# Substitutions in a minibinder against a DUF806 family protein

The target is a DUF806 family protein from Ligilactobacillus.

Target sequence: MAAAQRAQKIIKSLDLPIAHVYCFNWPPGTDLDDTSTTDVLITEVNDMPTTYGSDRSNEMEEIVAVNIFYASDSTVDFDKLEQPLLGAFEVQGWFCVYSPGHSIDPDTGQVTKVFQFKHLLRKDEI

Starting binder sequence: MSFFLNIFKRQLSPDEFEEFYRLFEEAARRRGLTPDTIRGLKAQHAFLWPLYQEFLRRRAARQ

Co-folded model of the target and the binder:
Amino acid sequence: MAAAQRAQKIIKSLDLPIAHVYCFNWPPGTDLDDTSTTDVLITEVNDMPTTYGSDRSNEMEEIVAVNIFYASDSTVDFDKLEQPLLGAFEVQGWFCVYSPGHSIDPDTGQVTKVFQFKHLLRKDEI
Amino acid sequence: MSFFLNIFKRQLSPDEFEEFYRLFEEAARRRGLTPDTIRGLKAQHAFLWPLYQEFLRRRAARQ
Repeated sequence: MAAAQRAQKIIKSLDLPIAHVYCFNWPPGTDLDDTSTTDVLITEVNDMPTTYGSDRSNEMEEIVAVNIFYASDSTVDFDKLEQPLLGAFEVQGWFCVYSPGHSIDPDTGQVTKVFQFKHLLRKDEI
Repeated sequence: MSFFLNIFKRQLSPDEFEEFYRLFEEAARRRGLTPDTIRGLKAQHAFLWPLYQEFLRRRAARQ
């Protein structure tokens, strides 16, 4: 299962006020001008392999971007959505490595928040 | 537009970002757009993300 699809499952398990959670790209026919719903798009971020000593224990580094597009008329307290999301990712071994501030479109009032989560897949020693 | 461009910039070297930005400018020009005329954050991401993926594909193909 791809990293973006695993991230999708985490978000969907939280029962947050999110209408759609998409992986990779918007579905064909999506009305990109529709700002009436809160939607999430999850993309996979390419990371450069480390060259330090051929680190095979870190070759499964995965980074996903969780792009939250808040509905333009949303009254949600961002912390009440974002804090549970951060916590659930952390429990699953994803930690936030970059998150710029909320960006507001002055024409539509739509707010976007992005979290980049890194997951280190180490050799499983059971 | 600058929000997602800044995110992608962090993932690229300065020379790579300049090359990506030229790809973005050319794509906008072909559609009769400027970087500042694409409105809405969903639309901006939808425009930039496939171009970023195309840049990465071209970079890989040069190996």

The structures and binding effects described here are a model's estimates, and none has been measured.

## Step 1: R to H at position 10

The binder's R10, in helix 1, rests against target Y98. In the H10 variant, the predicted bond with the target is far weaker than in the starting design, which remains the working design. No reliable pose emerges, so the contacts cannot explain the loss.

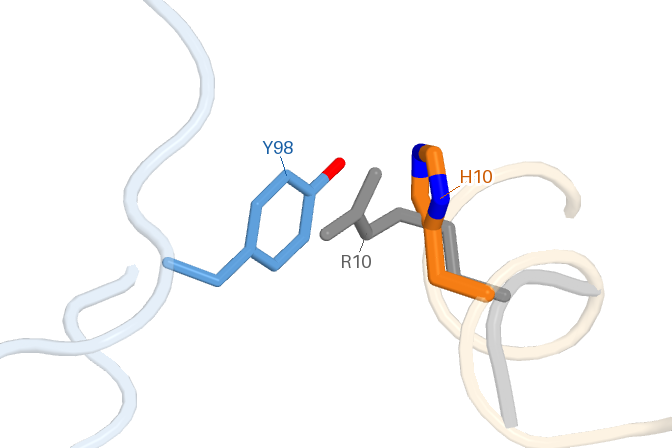
R to H at position 10, overlaid on the earlier pose near Y98, with the old side chain gray, the new one orange and target residues blue. Throughout, dashed lines are the polar contacts of just the one model drawn; only those that persist from model to model count as bonds in the text.

## Step 2: A to R at position 43

The binder's A43, in helix 3, grazes target L32. Under this substitution, predicted affinity moves downward, and A43 stays. The variant's placement is uncertain, leaving the cause open.

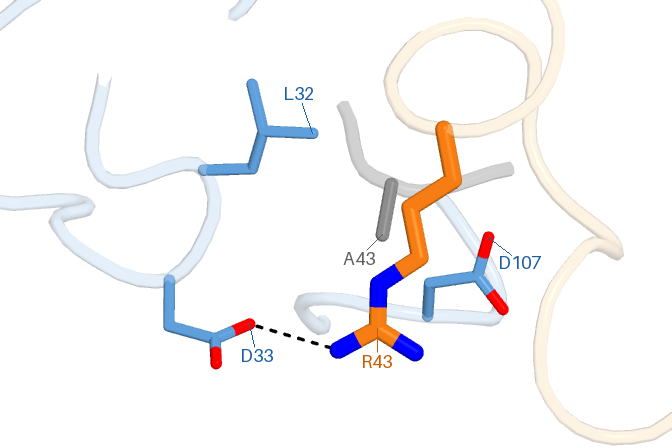
A to R at position 43, with target L32, D33 and D107.

## Step 3: F to I at position 4, G to A at position 40

The binder's F4 lies against target F69, and its loop residue G40 hydrogen-bonds through the backbone to target D105. In silico, affinity declines sharply relative to the working design, and both substitutions are dropped. There is no dependable pose. Lost aromatic packing or reduced loop flexibility could be responsible.

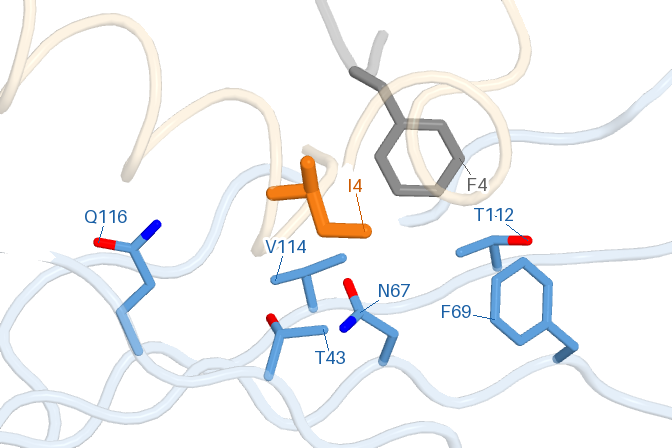
F to I at position 4, overlaid on the earlier pose near target N67, F69 and V114.

## Step 4: K to D at position 42, L to R at position 56

The binder's K42 touches target W26, L32 and F69, hydrogen-bonds to the D34 backbone and forms a salt bridge with D39. Binder L56 has no lasting contact. Carrying both substitutions, the binder is predicted to bind far worse than the working design, so neither is kept. The model cannot settle on a pose. Repulsion between the new D42 and target D39 is plausible, though not isolated here.

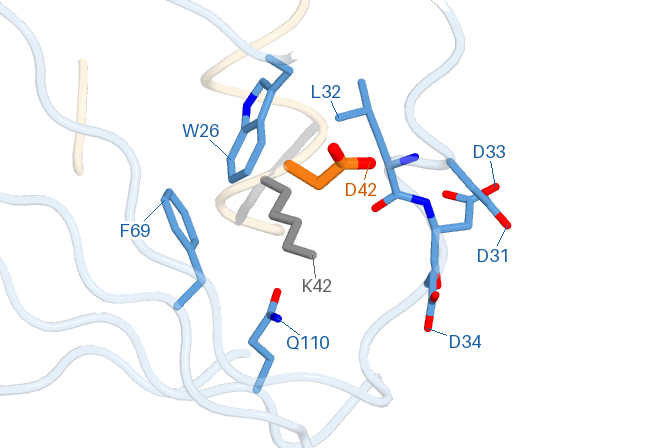
K to D at position 42, overlaid on the earlier pose near target W26, L32 and D34.

## Step 5: F to Y at position 3, G to M at position 40

The binder's F3 nestles among target P100, S103, T112 and V114, while G40 bonds to target D105. Compared with the working design, the pair produces much looser predicted binding and is discarded. With no trustworthy structure, we can only suspect a buried hydroxyl or a crowded loop.

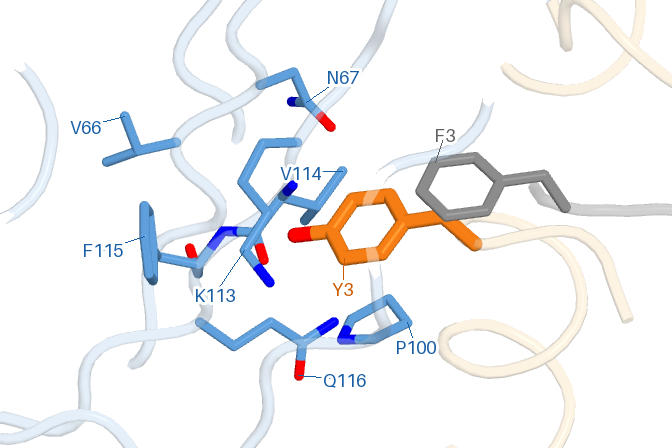
F to Y at position 3, overlaid on the earlier pose near target P100 and V114.

## Step 6: R to F at position 10, A to W at position 46

The binder's R10 meets target Y98, and A46 lightly brushes target W26 and L32. Built from the working design, this variant is predicted to be much the weaker binder and is set aside. Its pose is unresolved. Tryptophan may be too bulky at 46, but F10 could also contribute.

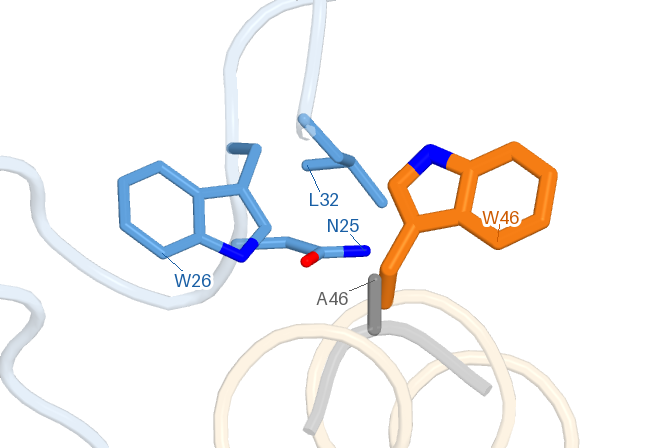
A to W at position 46, with target N25, W26 and L32.

## Step 7: F to I at position 3, A to T at position 43

The binder's F3 occupies the patch around target P100 and V114, and A43 skims target L32. In this variant, the computed bond is far weaker than in the working design, which stands. No convincing pose results. Isoleucine may fill the patch poorly, although T43's share is unknown.

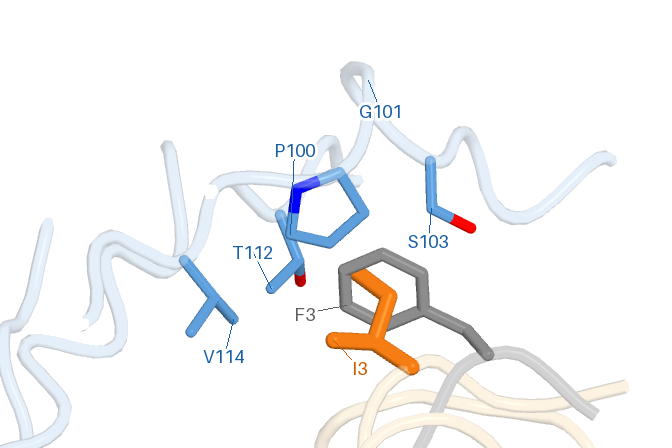
F to I at position 3, overlaid on the earlier pose near target P100, T112 and V114.

## Step 8: R to T at position 10, L to H at position 41

The binder's R10 leans on target Y98, and its L41, in helix 3, on target F69 and D105. Under these substitutions, predicted affinity moves upward, and the variant becomes the working design.

T10 only grazes Y98. H41 keeps the leucine's partners, adds target S103 and T112, and hydrogen-bonds to T112 and, through backbone, to D105. Binder F4 gains target N67, T112 and V114, while Q11 loses target V45. Histidine probably suits this partly polar surface, but the two substitutions cannot be credited separately.

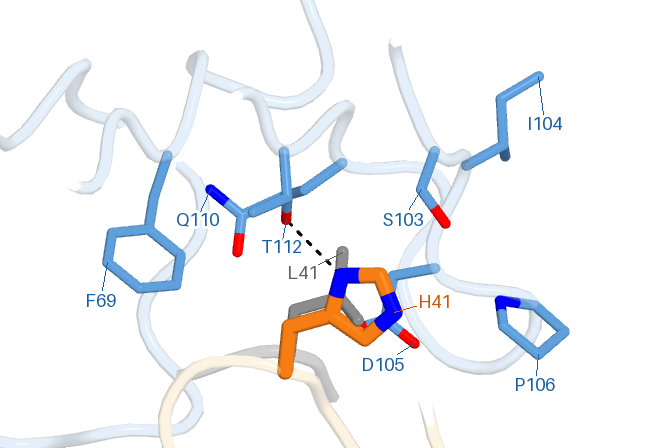
L to H at position 41, with target F69, S103, D105 and T112.

## Step 9: R to H at position 39

The binder's loop residue R39 forms a salt bridge with target D107. In silico, the variant's affinity is on par with the working design, so R39 stays. H39 touches D107 and hydrogen-bonds to it, suggesting that the salt bridge is replaceable.

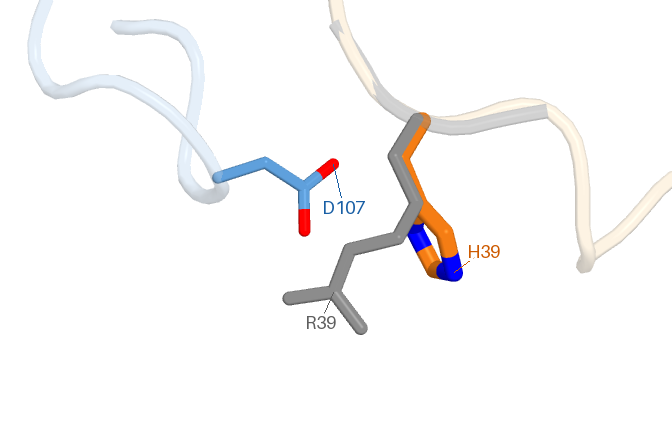
R to H at position 39, with target D107.

## Step 10: R to W at position 39, G to D at position 40

The binder's R39 pairs with target D107, to which the G40 backbone now also bonds. Carrying both substitutions, the binder is expected to bind far worse than the working design, and neither is retained. The pose is uncertain. D40 may be repelled by target D105 and D107, or tryptophan may fit badly.

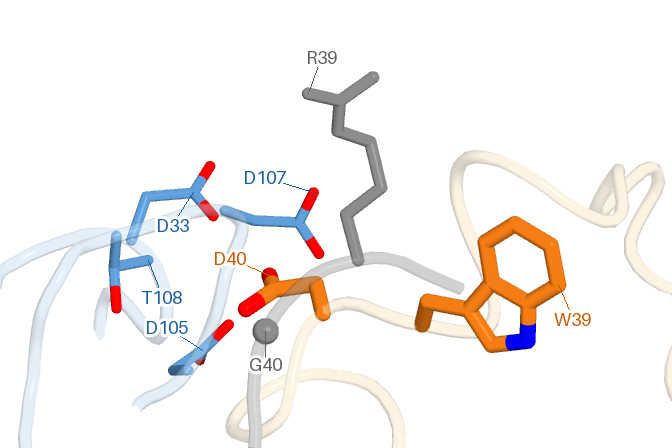
R to W at position 39 and G to D at position 40, overlaid on the earlier pose near target D105 and D107.

## Step 11: H to P at position 41

The binder's H41 contacts target F69, S103, D105 and T112, hydrogen-bonding to the last two. Compared with the working design, proline produces tighter predicted binding and is carried forward.

P41 sits against target F69, D105 and Q110 without those hydrogen bonds. Binder H45 gains F69 and Q11 regains V45, while F4 loses N67 and V114. Proline often suits the start of a helix, so a more rigid backbone may outweigh the lost bonds.

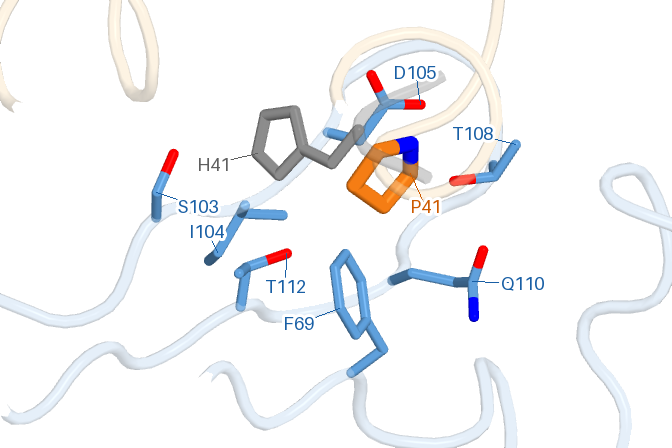
H to P at position 41, with target F69, D105, Q110 and T112.

## Step 12: Q to M at position 11

The binder's Q11 lies against target V45. Built from the working design, the M11 variant is predicted to be neither stronger nor weaker, and Q11 stays. Methionine makes the same contact, so a more hydrophobic side chain apparently adds little.

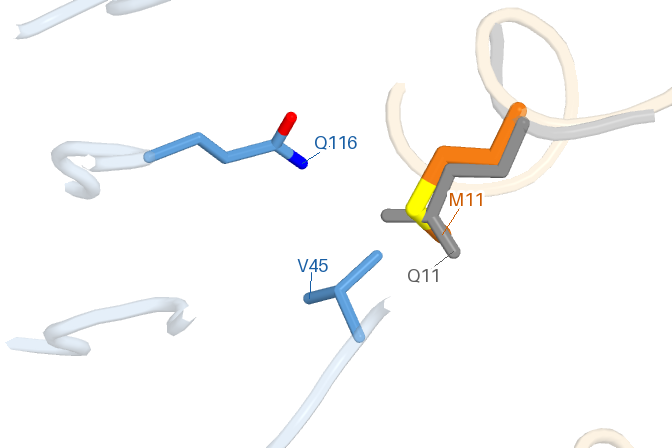
Q to M at position 11, with target V45 and Q116.

## Step 13: K to R at position 42

The binder's K42 touches target W26, L32 and F69, bonds to the D34 backbone and pairs with D39. In the R42 variant, the modelled bond with the target is stronger, making this the new working design.

R42 keeps the salt bridge and hydrophobic neighbors, adds target T35, and trades the D34 bond for bonds to the backbones of target T37 and F69. Its broad guanidinium group probably reaches acceptors that lysine cannot span. The gain comes even though binder R39 loses its bridge to D107 and Q11 loosens from V45.

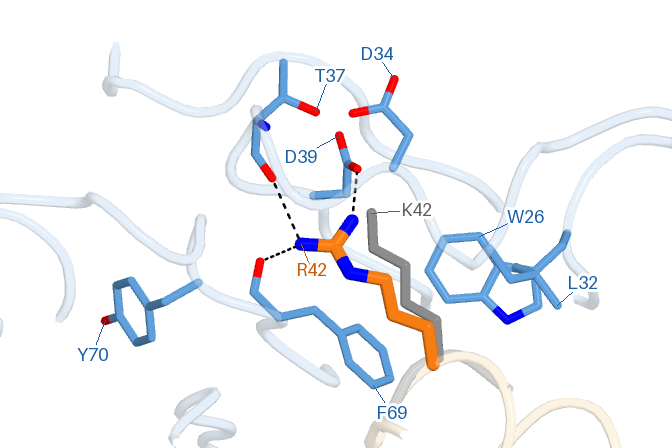
K to R at position 42, with target W26, T37, D39 and F69.

## Step 14: I to W at position 7, Q to V at position 11

The binder's I7 fits against target Y98, P100 and V114, while Q11 only brushes target V45 and Q116. Under this pair, predicted affinity drops steeply, and both are rejected.

W7 keeps Y98 and reaches Q116 but loses P100 and V114. V11 makes no persistent contact, and binder F3 and F4 lose target T112. The large ring may displace helix 1, though valine's role is not separated.

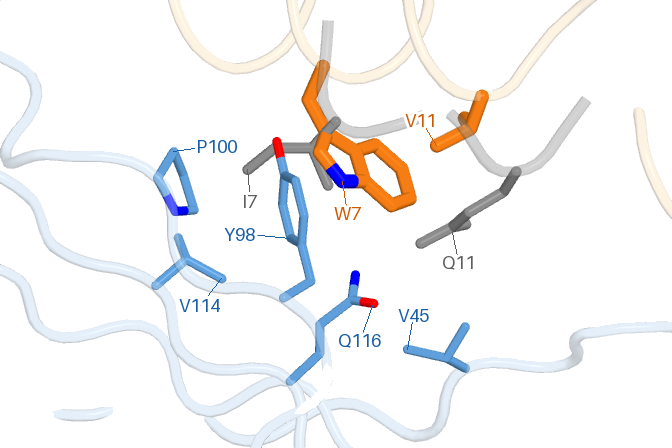
I to W at position 7 and Q to V at position 11, with target V45, Y98, P100, V114 and Q116.

## Step 15: R to A at position 42

The binder's R42 bridges to target D39, bonds to the T37 and F69 backbones and touches W26, L32 and T35. In silico, affinity falls far below the working design's, so R42 stays. No credible pose remains. Alanine lacks both reach and charge, and this lone substitution points to 42 as an anchor.

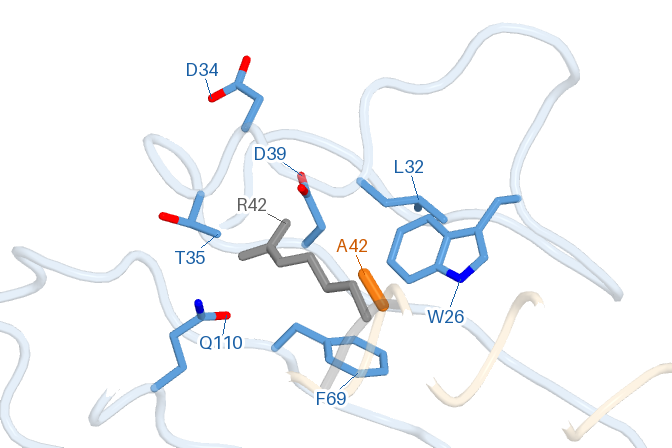
R to A at position 42, overlaid on the earlier pose near target W26, L32, D39 and F69.

## Step 16: T to H at position 10, A to R at position 43

The binder's T10 and A43 have only glancing contact with target Y98 and L32, respectively. Carrying both substitutions, the binder is predicted to bind like the working design, which is retained. H10 settles against Y98, and R43 against L32, with a salt bridge to target D33. Each was unfavorable in the starting design, so the improved interface may be more forgiving.

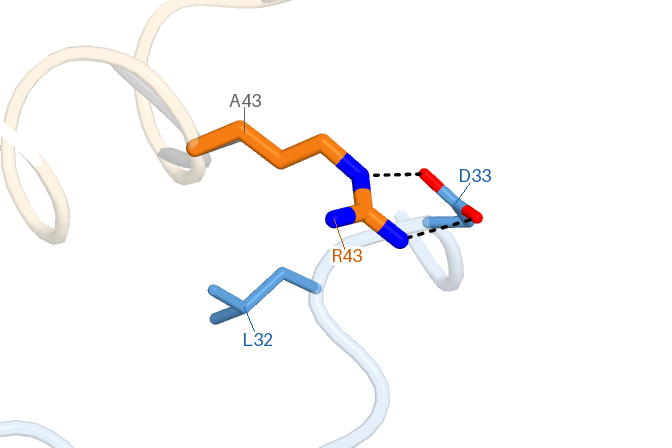
A to R at position 43, with target L32 and D33.

## Step 17: T to H at position 10

The binder's T10 just reaches target Y98. Compared with the working design, histidine alone produces equivalent predicted binding and is not adopted. H10 makes fuller contact with Y98, apparently without benefit. The contrast with step 1 shows that a residue's effect can depend on its background.

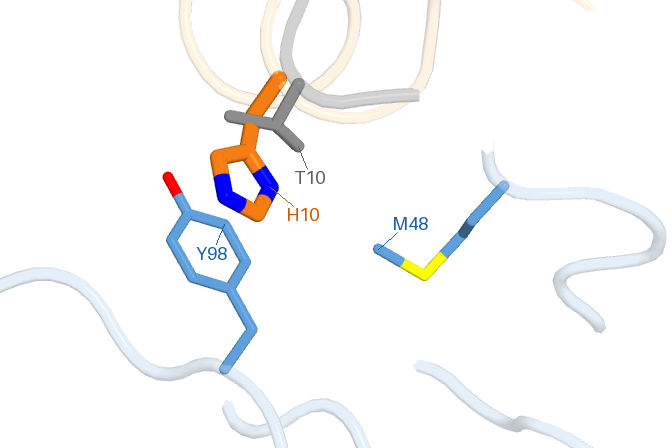
T to H at position 10, with target M48 and Y98.

## Step 18: R to E at position 39, A to N at position 43

The binder's R39 now only skims target D107 and T108, and A43 grazes target L32. Built from the working design, this variant is computed to be neither stronger nor weaker and is not kept. E39 brushes T108, and N43 hydrogen-bonds to target D33. Tolerance of a charge reversal suggests that 39 has become peripheral.

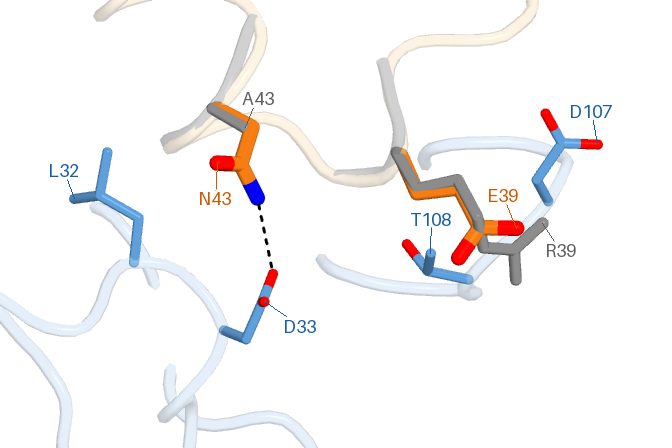
R to E at position 39 and A to N at position 43, with target L32, D33, D107 and T108.

## What this target wants from a binder

The best design is that of step 13, carrying T10, P41 and R42. It has a confidently modelled interface and is predicted to bind far better than the start.

Final binder sequence: MSFFLNIFKTQLSPDEFEEFYRLFEEAARRRGLTPDTIRGPRAQHAFLWPLYQEFLRRRAARQ

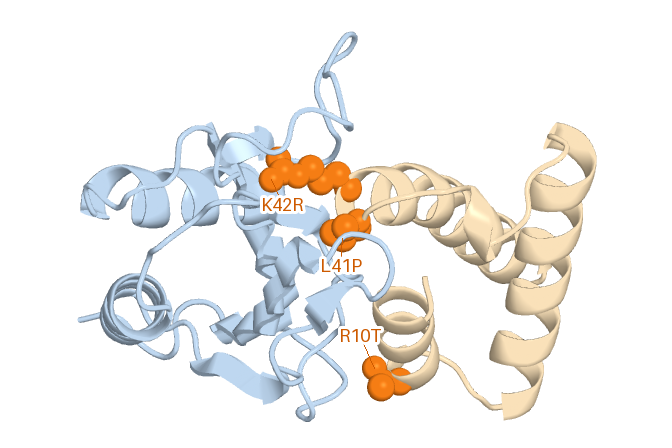
The final complex, with the target pale blue, the binder pale orange and side chains that differ from the start as orange spheres.

The predictions favor a long, positive side chain at binder position 42, preferably arginine, to pair with target D39 and bond to nearby backbone. Beside it they favor proline at 41, against target F69. Further along helix 3, binder Q44 hydrogen-bonds to target D105, H45 touches target L41 and F69, and W49 lies against target T43 while bonding to the F24 backbone. These three positions were never varied.

In helix 1, the predictions favor keeping hydrophobic F3, F4 and I7 over the surface formed by target F69, Y98, P100, T112 and V114. They also favor glycine at binder position 40, although these four residues were only replaced in paired substitutions. Binder positions 10, 11, 39 and 43 tolerate some variety in the improved designs, where added contacts bring no predicted gain.

Above all, the predictions argue against shortening residue 42 and removing its charge. More tentatively, they disfavor acidic residues at 40 or 42, any other replacement of G40, and tryptophan at 7 or 46.